Designing a helical minibinder against a barstar domain

The surface this binder covers is mostly helical and rich in glutamate and aspartate, with a patch of aromatic and other nonpolar side chains near the C-terminal loop. It belongs to a barstar (barnase inhibitor) domain-containing protein from a Flavobacteriales bacterium.

Target sequence: MIPQVYFYFDSNNIYNQLIKNQKEFFECADKGSEFVCFVNVSNIEDLKSFIKYLKEEINLNMGEIGELTSEIWDGYGFDELEPHFGEETSEKIIDESWAYLYDLFPN

Starting binder, 68 residues: MNPAEARLLHILLSYVYVNEMALRRGERLSRRARGQFRRHMEAARHFFGIPTPDEAVAAYRRIQAEAR

In silico complex, binder last:
Amino acid sequence: MIPQVYFYFDSNNIYNQLIKNQKEFFECADKGSEFVCFVNVSNIEDLKSFIKYLKEEINLNMGEIGELTSEIWDGYGFDELEPHFGEETSEKIIDESWAYLYDLFPN
Amino acid sequence: MNPAEARLLHILLSYVYVNEMALRRGERLSRRARGQFRRHMEAARHFFGIPTPDEAVAAYRRIQAEAR
């Protein structure tokens, strides 16, 4: 199976937008008290593509995307990636996705 | 600053604060914590103009004091 990272969130608005604009590289579920989104990551481009999708198709702003990206890395993302890619590649995937966020939101 | 930017700032500062306090106590950061610390400091600098861990700690303390 393709490795997945996931994040929890509680915004009905974001959830509705993700369902309305569903793509094959992620899936979301309603867990009752919160929502969860699973994102397929077979390489760094998949994570970058998801971040780009959030900005361009869901129209999330820098704060919203930054909040979600931080959740991916610090709660579970590294732990989900490391068994599949190893430490060095997993850290590179995470580092490059943060760097990509700066490209999308230049100061 | 819009509400989402404020939430992001709070997240960035809280992660920097926790790890900076651990370093001040003489603790060693795990691999994940070192990466987390670096990435959150970089974002704080890029998006919010906060250049150092000392300034991040001060900003975090100010936010916590205002929330009381």

The binder's first helix lies along target residues M62 to D74, while its second runs past the target's acidic D79, E87, E91 and D95 to W98, Y102 and the loop. Each trial makes substitutions in the current lead, the best binder so far. All structures and binding outcomes here are computed predictions, not measured results.

1. What happens with E5A, in the first helix? It is strongly disfavored by the calculation. Binder E5 rests against target M62, and alanine removes both its charge and most of its reach. The variant cannot be placed reliably on the target, so it is unclear which loss matters. The starting design remains the current lead.

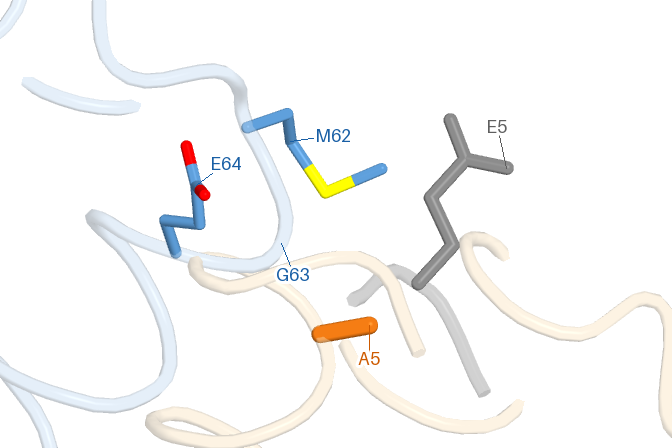
E5A overlaid on the earlier pose, with the old side chain gray, the new one orange, and target M62, G63 and E64 blue. In every panel, a dashed line is a polar contact in that particular model; the text goes by what most predictions agree on, which may be fewer bonds.

2. How does A4V+F47I fare? The pair is expected to reduce affinity sharply and is dropped. Binder A4 sits against target G63 and E64, while F47, in the second helix, nestles among target M62, L101, Y102 and F105. Both replacements are beta-branched and may suit these helical sites poorly, but no dependable complex emerges, and neither can be blamed alone.

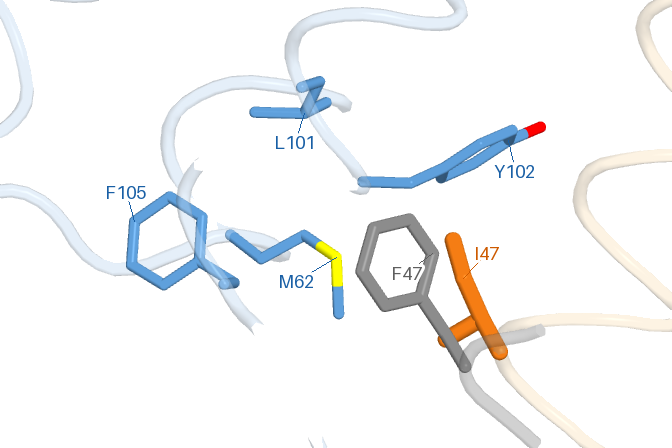
F47I beside target M62, L101, Y102 and F105.

3. What does R31K+E42D do in the second helix? The calculation strongly disfavors it, and the current lead stands. Binder R31 forms salt bridges with target E87 and E91, whereas E42 only grazes target Y102. Both charges are preserved, yet the variant's placement becomes uncertain. Losing arginine's broad charged group is a plausible cause, though aspartate may also weaken the helix.

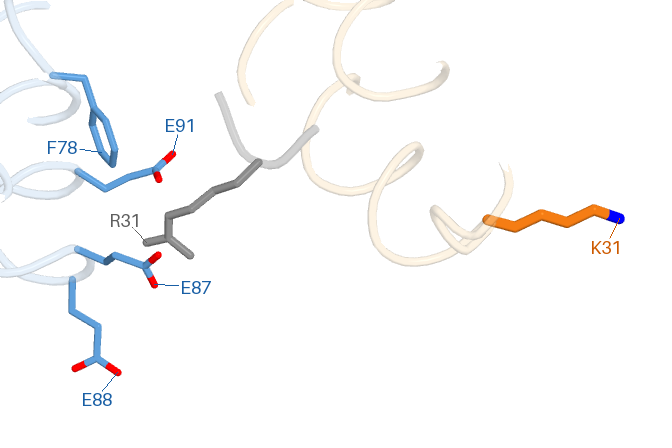
R31K overlaid on the earlier pose, near target F78, E87, E88 and E91.

4. What follows from R32G+F47L? It is expected to reduce affinity greatly and is set aside. Glycine removes binder R32's salt bridge to target D79 and may loosen the helix. Leucine replaces the ring that fills the target's nonpolar patch around M62 and Y102. No trustworthy arrangement is found, and either change could be responsible.

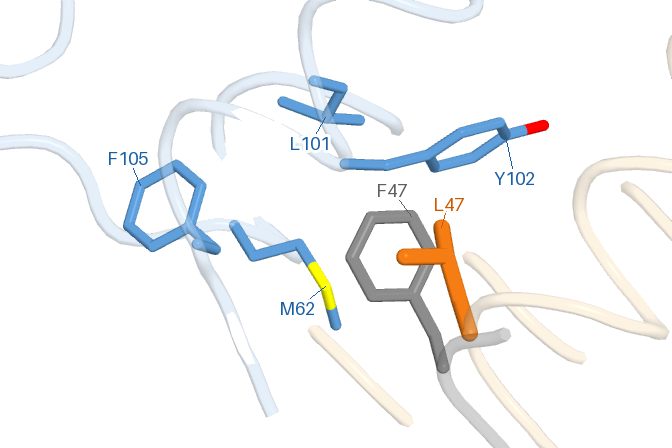
F47L with target M62, L101, Y102 and F105.

5. How does Y15E+Q36N compare? It is expected to leave affinity about the same and is not kept. Both binder positions start out touching target D74. N36 still does, while E15 brings a like charge close to it. Elsewhere, binder R32 gains a salt bridge to target E82 and binder F47 loses touch with target F105, so gains and losses may cancel.

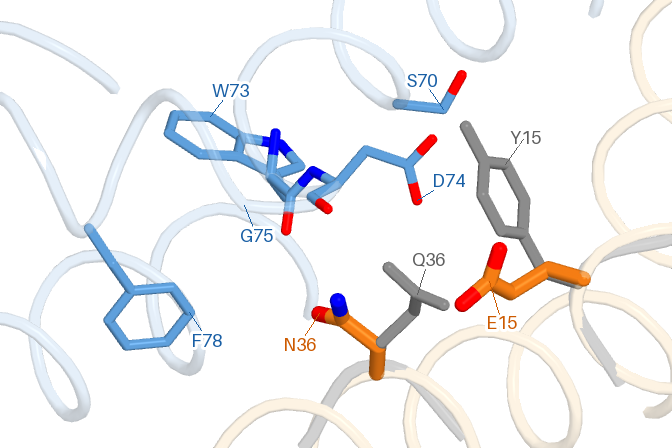
Y15E+Q36N near target S70, W73, D74 and F78.

6. What happens with L8F, in the first helix? It is favored by the calculation and becomes the current lead. Leucine lies over target G63 and G66; phenylalanine keeps those contacts and also reaches M62. The glycines, lacking side chains, probably leave room for a flat ring. Binder E5 also gains contact with target G63, and binder F48 with target M62.

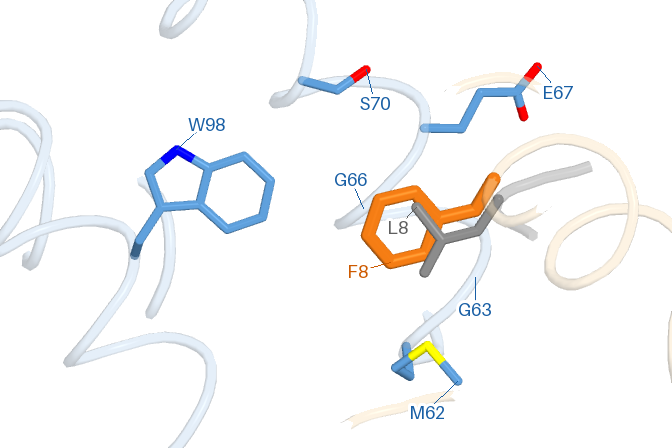
L8F beside target M62, G63, G66 and E67.

7. What does R7K do in the same helix? It is expected to reduce affinity, so R7 stays. Like arginine, lysine lies against target E67 and forms a salt bridge with it. Binder L12 and R39 even add contacts with target W98 and D95, respectively. The contacts do not explain this result.

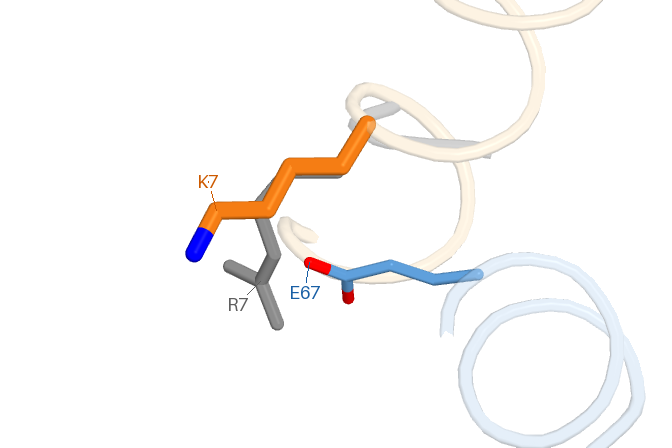
R7K next to target E67.

8. How does R7K+F48I fare? It is strongly disfavored by the calculation and is discarded. In the current lead, binder R7 pairs with target E67 and binder F48 touches target M62; the variant has no reliable placement. Since R7K alone costs less, F48I appears to add to the loss, perhaps because isoleucine cannot cover M62 as the ring does.

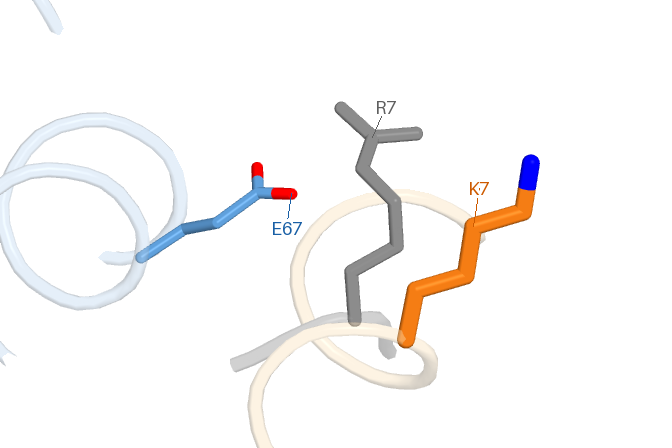
R7K overlaid on the earlier pose, beside target E67.

9. What follows from Y15R+H46Y? The pair is expected to enhance affinity, and both join F8 in the current lead. Binder R15 keeps tyrosine's contact with target D74 and adds a salt bridge. Binder Y46 gives up histidine's contact with target P106 but hydrogen-bonds to the backbone of Y102 and N107 as well as F105. The charge pairing, the fuller grip on the target's end, or both could account for the gain.

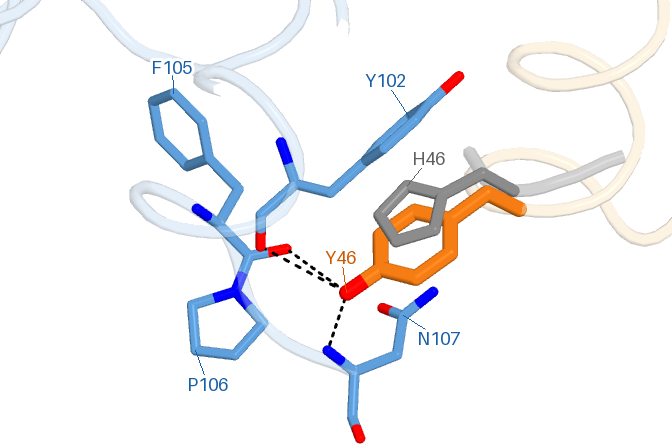
H46Y among target Y102, F105, P106 and N107.

10. How does Q36K, in the second helix, compare? The calculation disfavors it, leaving the current lead unchanged. Binder Q36 hydrogen-bonds to the backbone of target D74. Lysine trades that bond for a salt bridge to D74 and contact with W73 and D74. This looks complementary, so the contacts offer no clear reason for the loss.

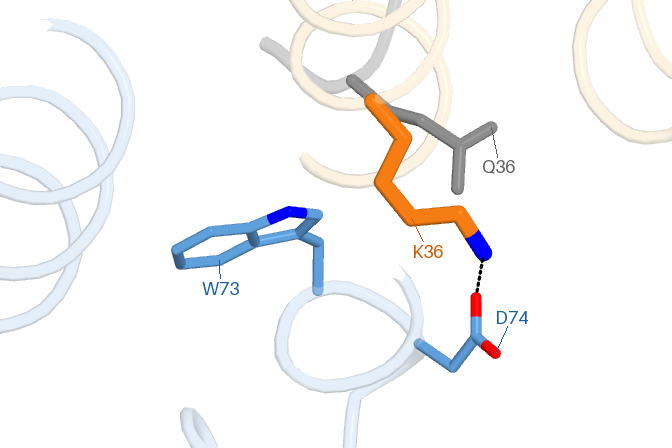
Q36K beside target W73 and D74.

11. What happens with L12R+R32L? It is expected to reduce affinity steeply and is not carried forward. Binder L12 touches target W98, while binder R32 lies on target F78 and bridges to D79 and E82. The pair puts a charge at a nonpolar contact and removes one from an acidic site. Either mismatch might explain why no convincing complex is predicted.

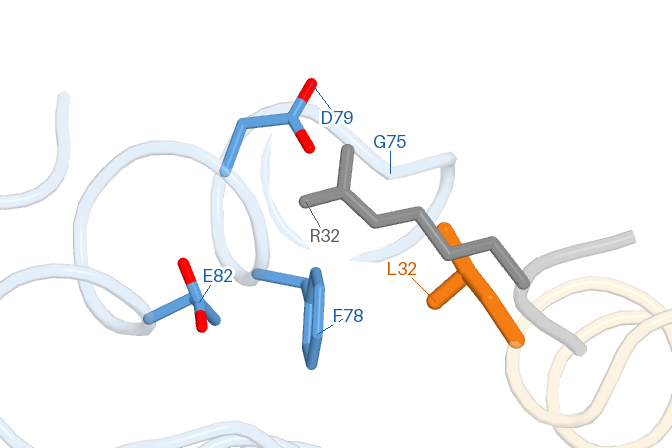
R32L near target G75, F78, D79 and E82.

12. What does E5D do? The calculation neither favors nor disfavors it, and E5 is retained. The shorter acid exchanges contact with target M62 for a hydrogen bond to the backbone of target G63. Taken with E5A, this suggests that the position needs an acidic or at least polar side chain, with some freedom in length.

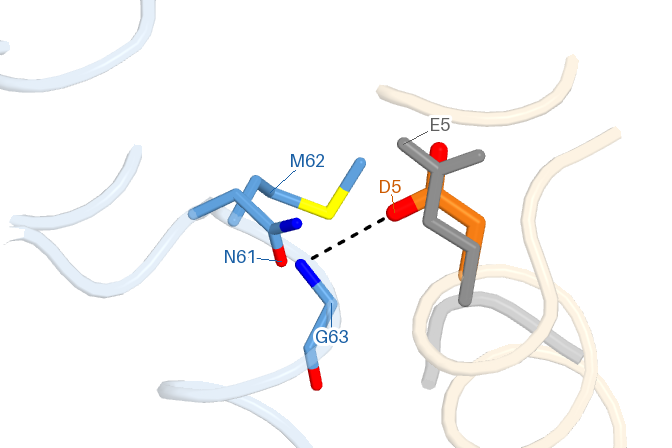
E5D with target N61, M62 and G63.

13. How does R39K, in the second helix, fare? It is strongly disfavored by the calculation, so R39 stays. Lysine keeps the salt bridge to target D95 and the contact with W98, but loses contact with I94 and the hydrogen bonds to W73 and W98. Other contacts shift too, with both gains and losses. Arginine's shape and hydrogen bonding seem to matter here beyond its charge.

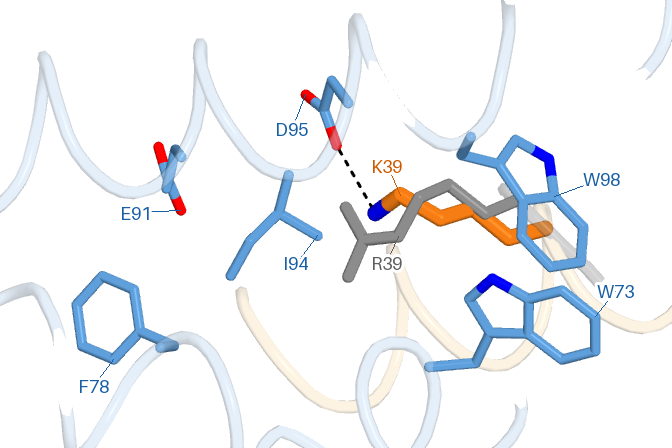
R39K among target W73, E91, I94, D95 and W98.

14. What follows from R31I+F47K? It is expected to reduce affinity greatly, and the current lead holds. Isoleucine cannot make binder R31's salt bridges to target E87 and E91, and lysine brings a charge to the nonpolar site formed by target M62, L101, Y102 and F105. Both are plausible liabilities, but the variant's position is too uncertain to show new contacts.

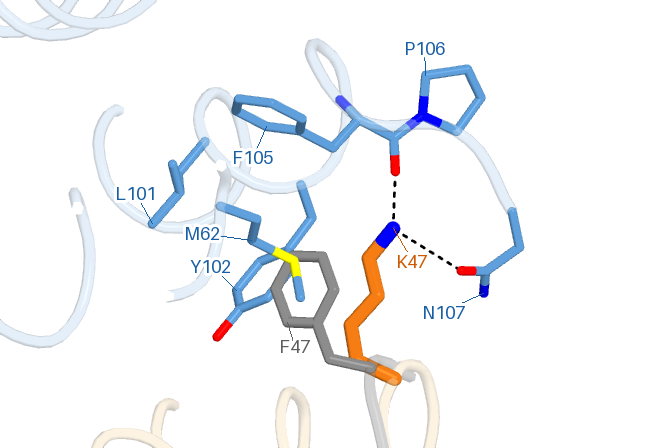
F47K beside target M62, L101, Y102 and F105.

15. How does F8Y+Q36D compare? The calculation favors it, and both substitutions enter the current lead. Binder Y8 covers target M62, G63 and G66 just as phenylalanine does. Binder D36 loses glutamine's hydrogen bond and puts a like charge near target D74, against which binder R15 no longer packs. These contacts leave the gain unexplained, and neither substitution can be credited alone.

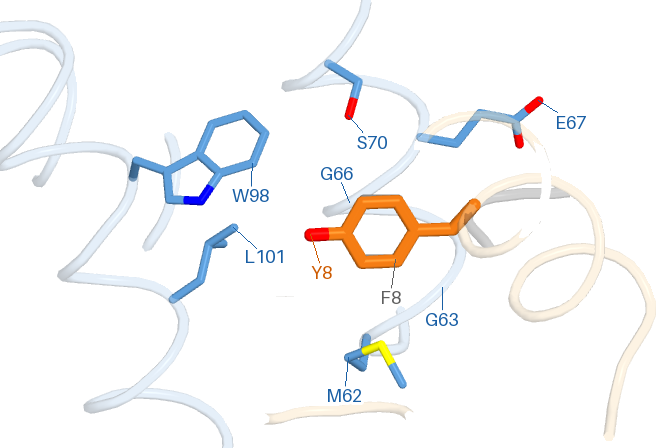
F8Y near target M62, G63, G66 and W98.

16. What happens with A4D+A43M? It is strongly disfavored by the calculation and is dropped. Binder D4 adds a hydrogen bond to target N61 but sits near the negative E64. Binder M43 reaches target L101 and Y102 as well as W98, yet loses alanine's backbone hydrogen bond to Y102. Binder R7, L12 and Y46 also lose contacts, so repulsion or added bulk may be disturbing the fit.

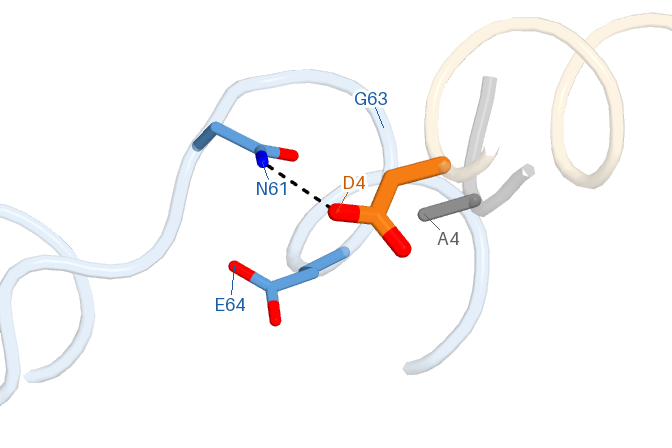
A4D beside target N61, G63 and E64.

17. What does R39H do? It is expected to reduce affinity and is not adopted. Histidine touches target D95 and W98 but replaces the salt bridge to D95 with a hydrogen bond, and binder R38 loses its bridge to target E91. As with lysine, contact with target I94 disappears, again suggesting that this site suits arginine's reach.

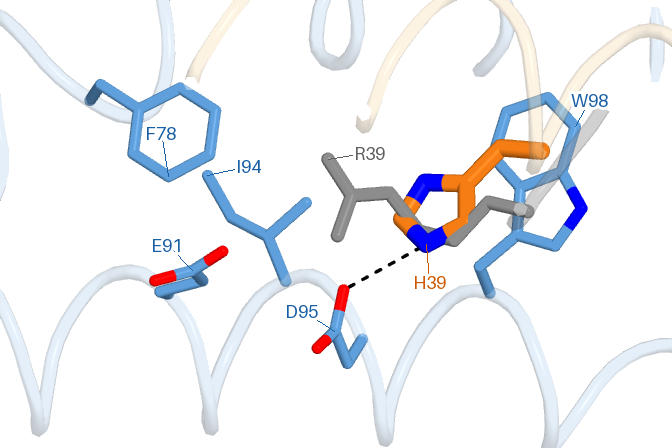
R39H among target F78, E91, I94, D95 and W98.

The best design overall comes from trial 15. It differs from the start by L8Y+Y15R+Q36D+H46Y, which together are expected to enhance affinity greatly, and its interface is predicted with confidence.

Final binder: MNPAEARYLHILLSRVYVNEMALRRGERLSRRARGDFRRHMEAARYFFGIPTPDEAVAAYRRIQAEAR

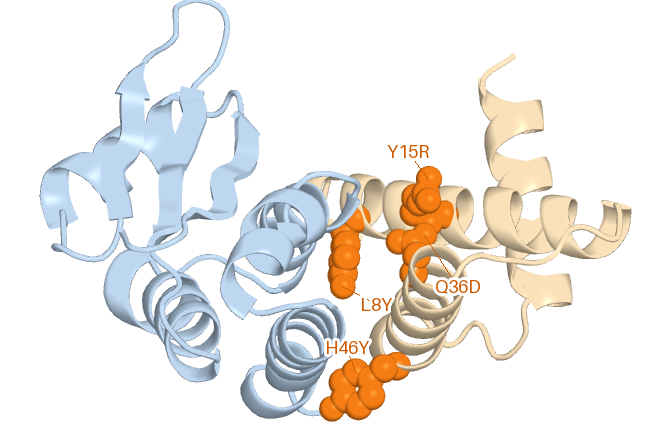
The whole final complex, with the target pale blue, the binder pale orange and the side chains that differ from the start as orange spheres.

What does this target want from a binder? Over its nonpolar surface, the predictions favor aromatic rings. The clearest case is binder position 8, lying on target M62, G63 and G66. Binder F47 and F48 cover the adjoining patch, and L12, H40 and a small A43 meet target W98. Binder Y46, which hydrogen-bonds to the target's end, is favored together with R15, as D36 is together with Y8, though their separate contributions are unknown.

Along the acidic surface, the predictions favor arginine over lysine at binder positions 7 and 39, facing target E67 and D95. Binder R31, R32 and R38 supply further salt bridges, and position 5 accepts either acid. The calculation argues against alanine at 5, histidine at 39 and lysine at 36, where an added salt bridge brings no benefit. On the weaker evidence of paired substitutions, it also argues against replacing F47, F48, R31 or R32, putting a charge at 12, or enlarging the alanines at 4 and 43.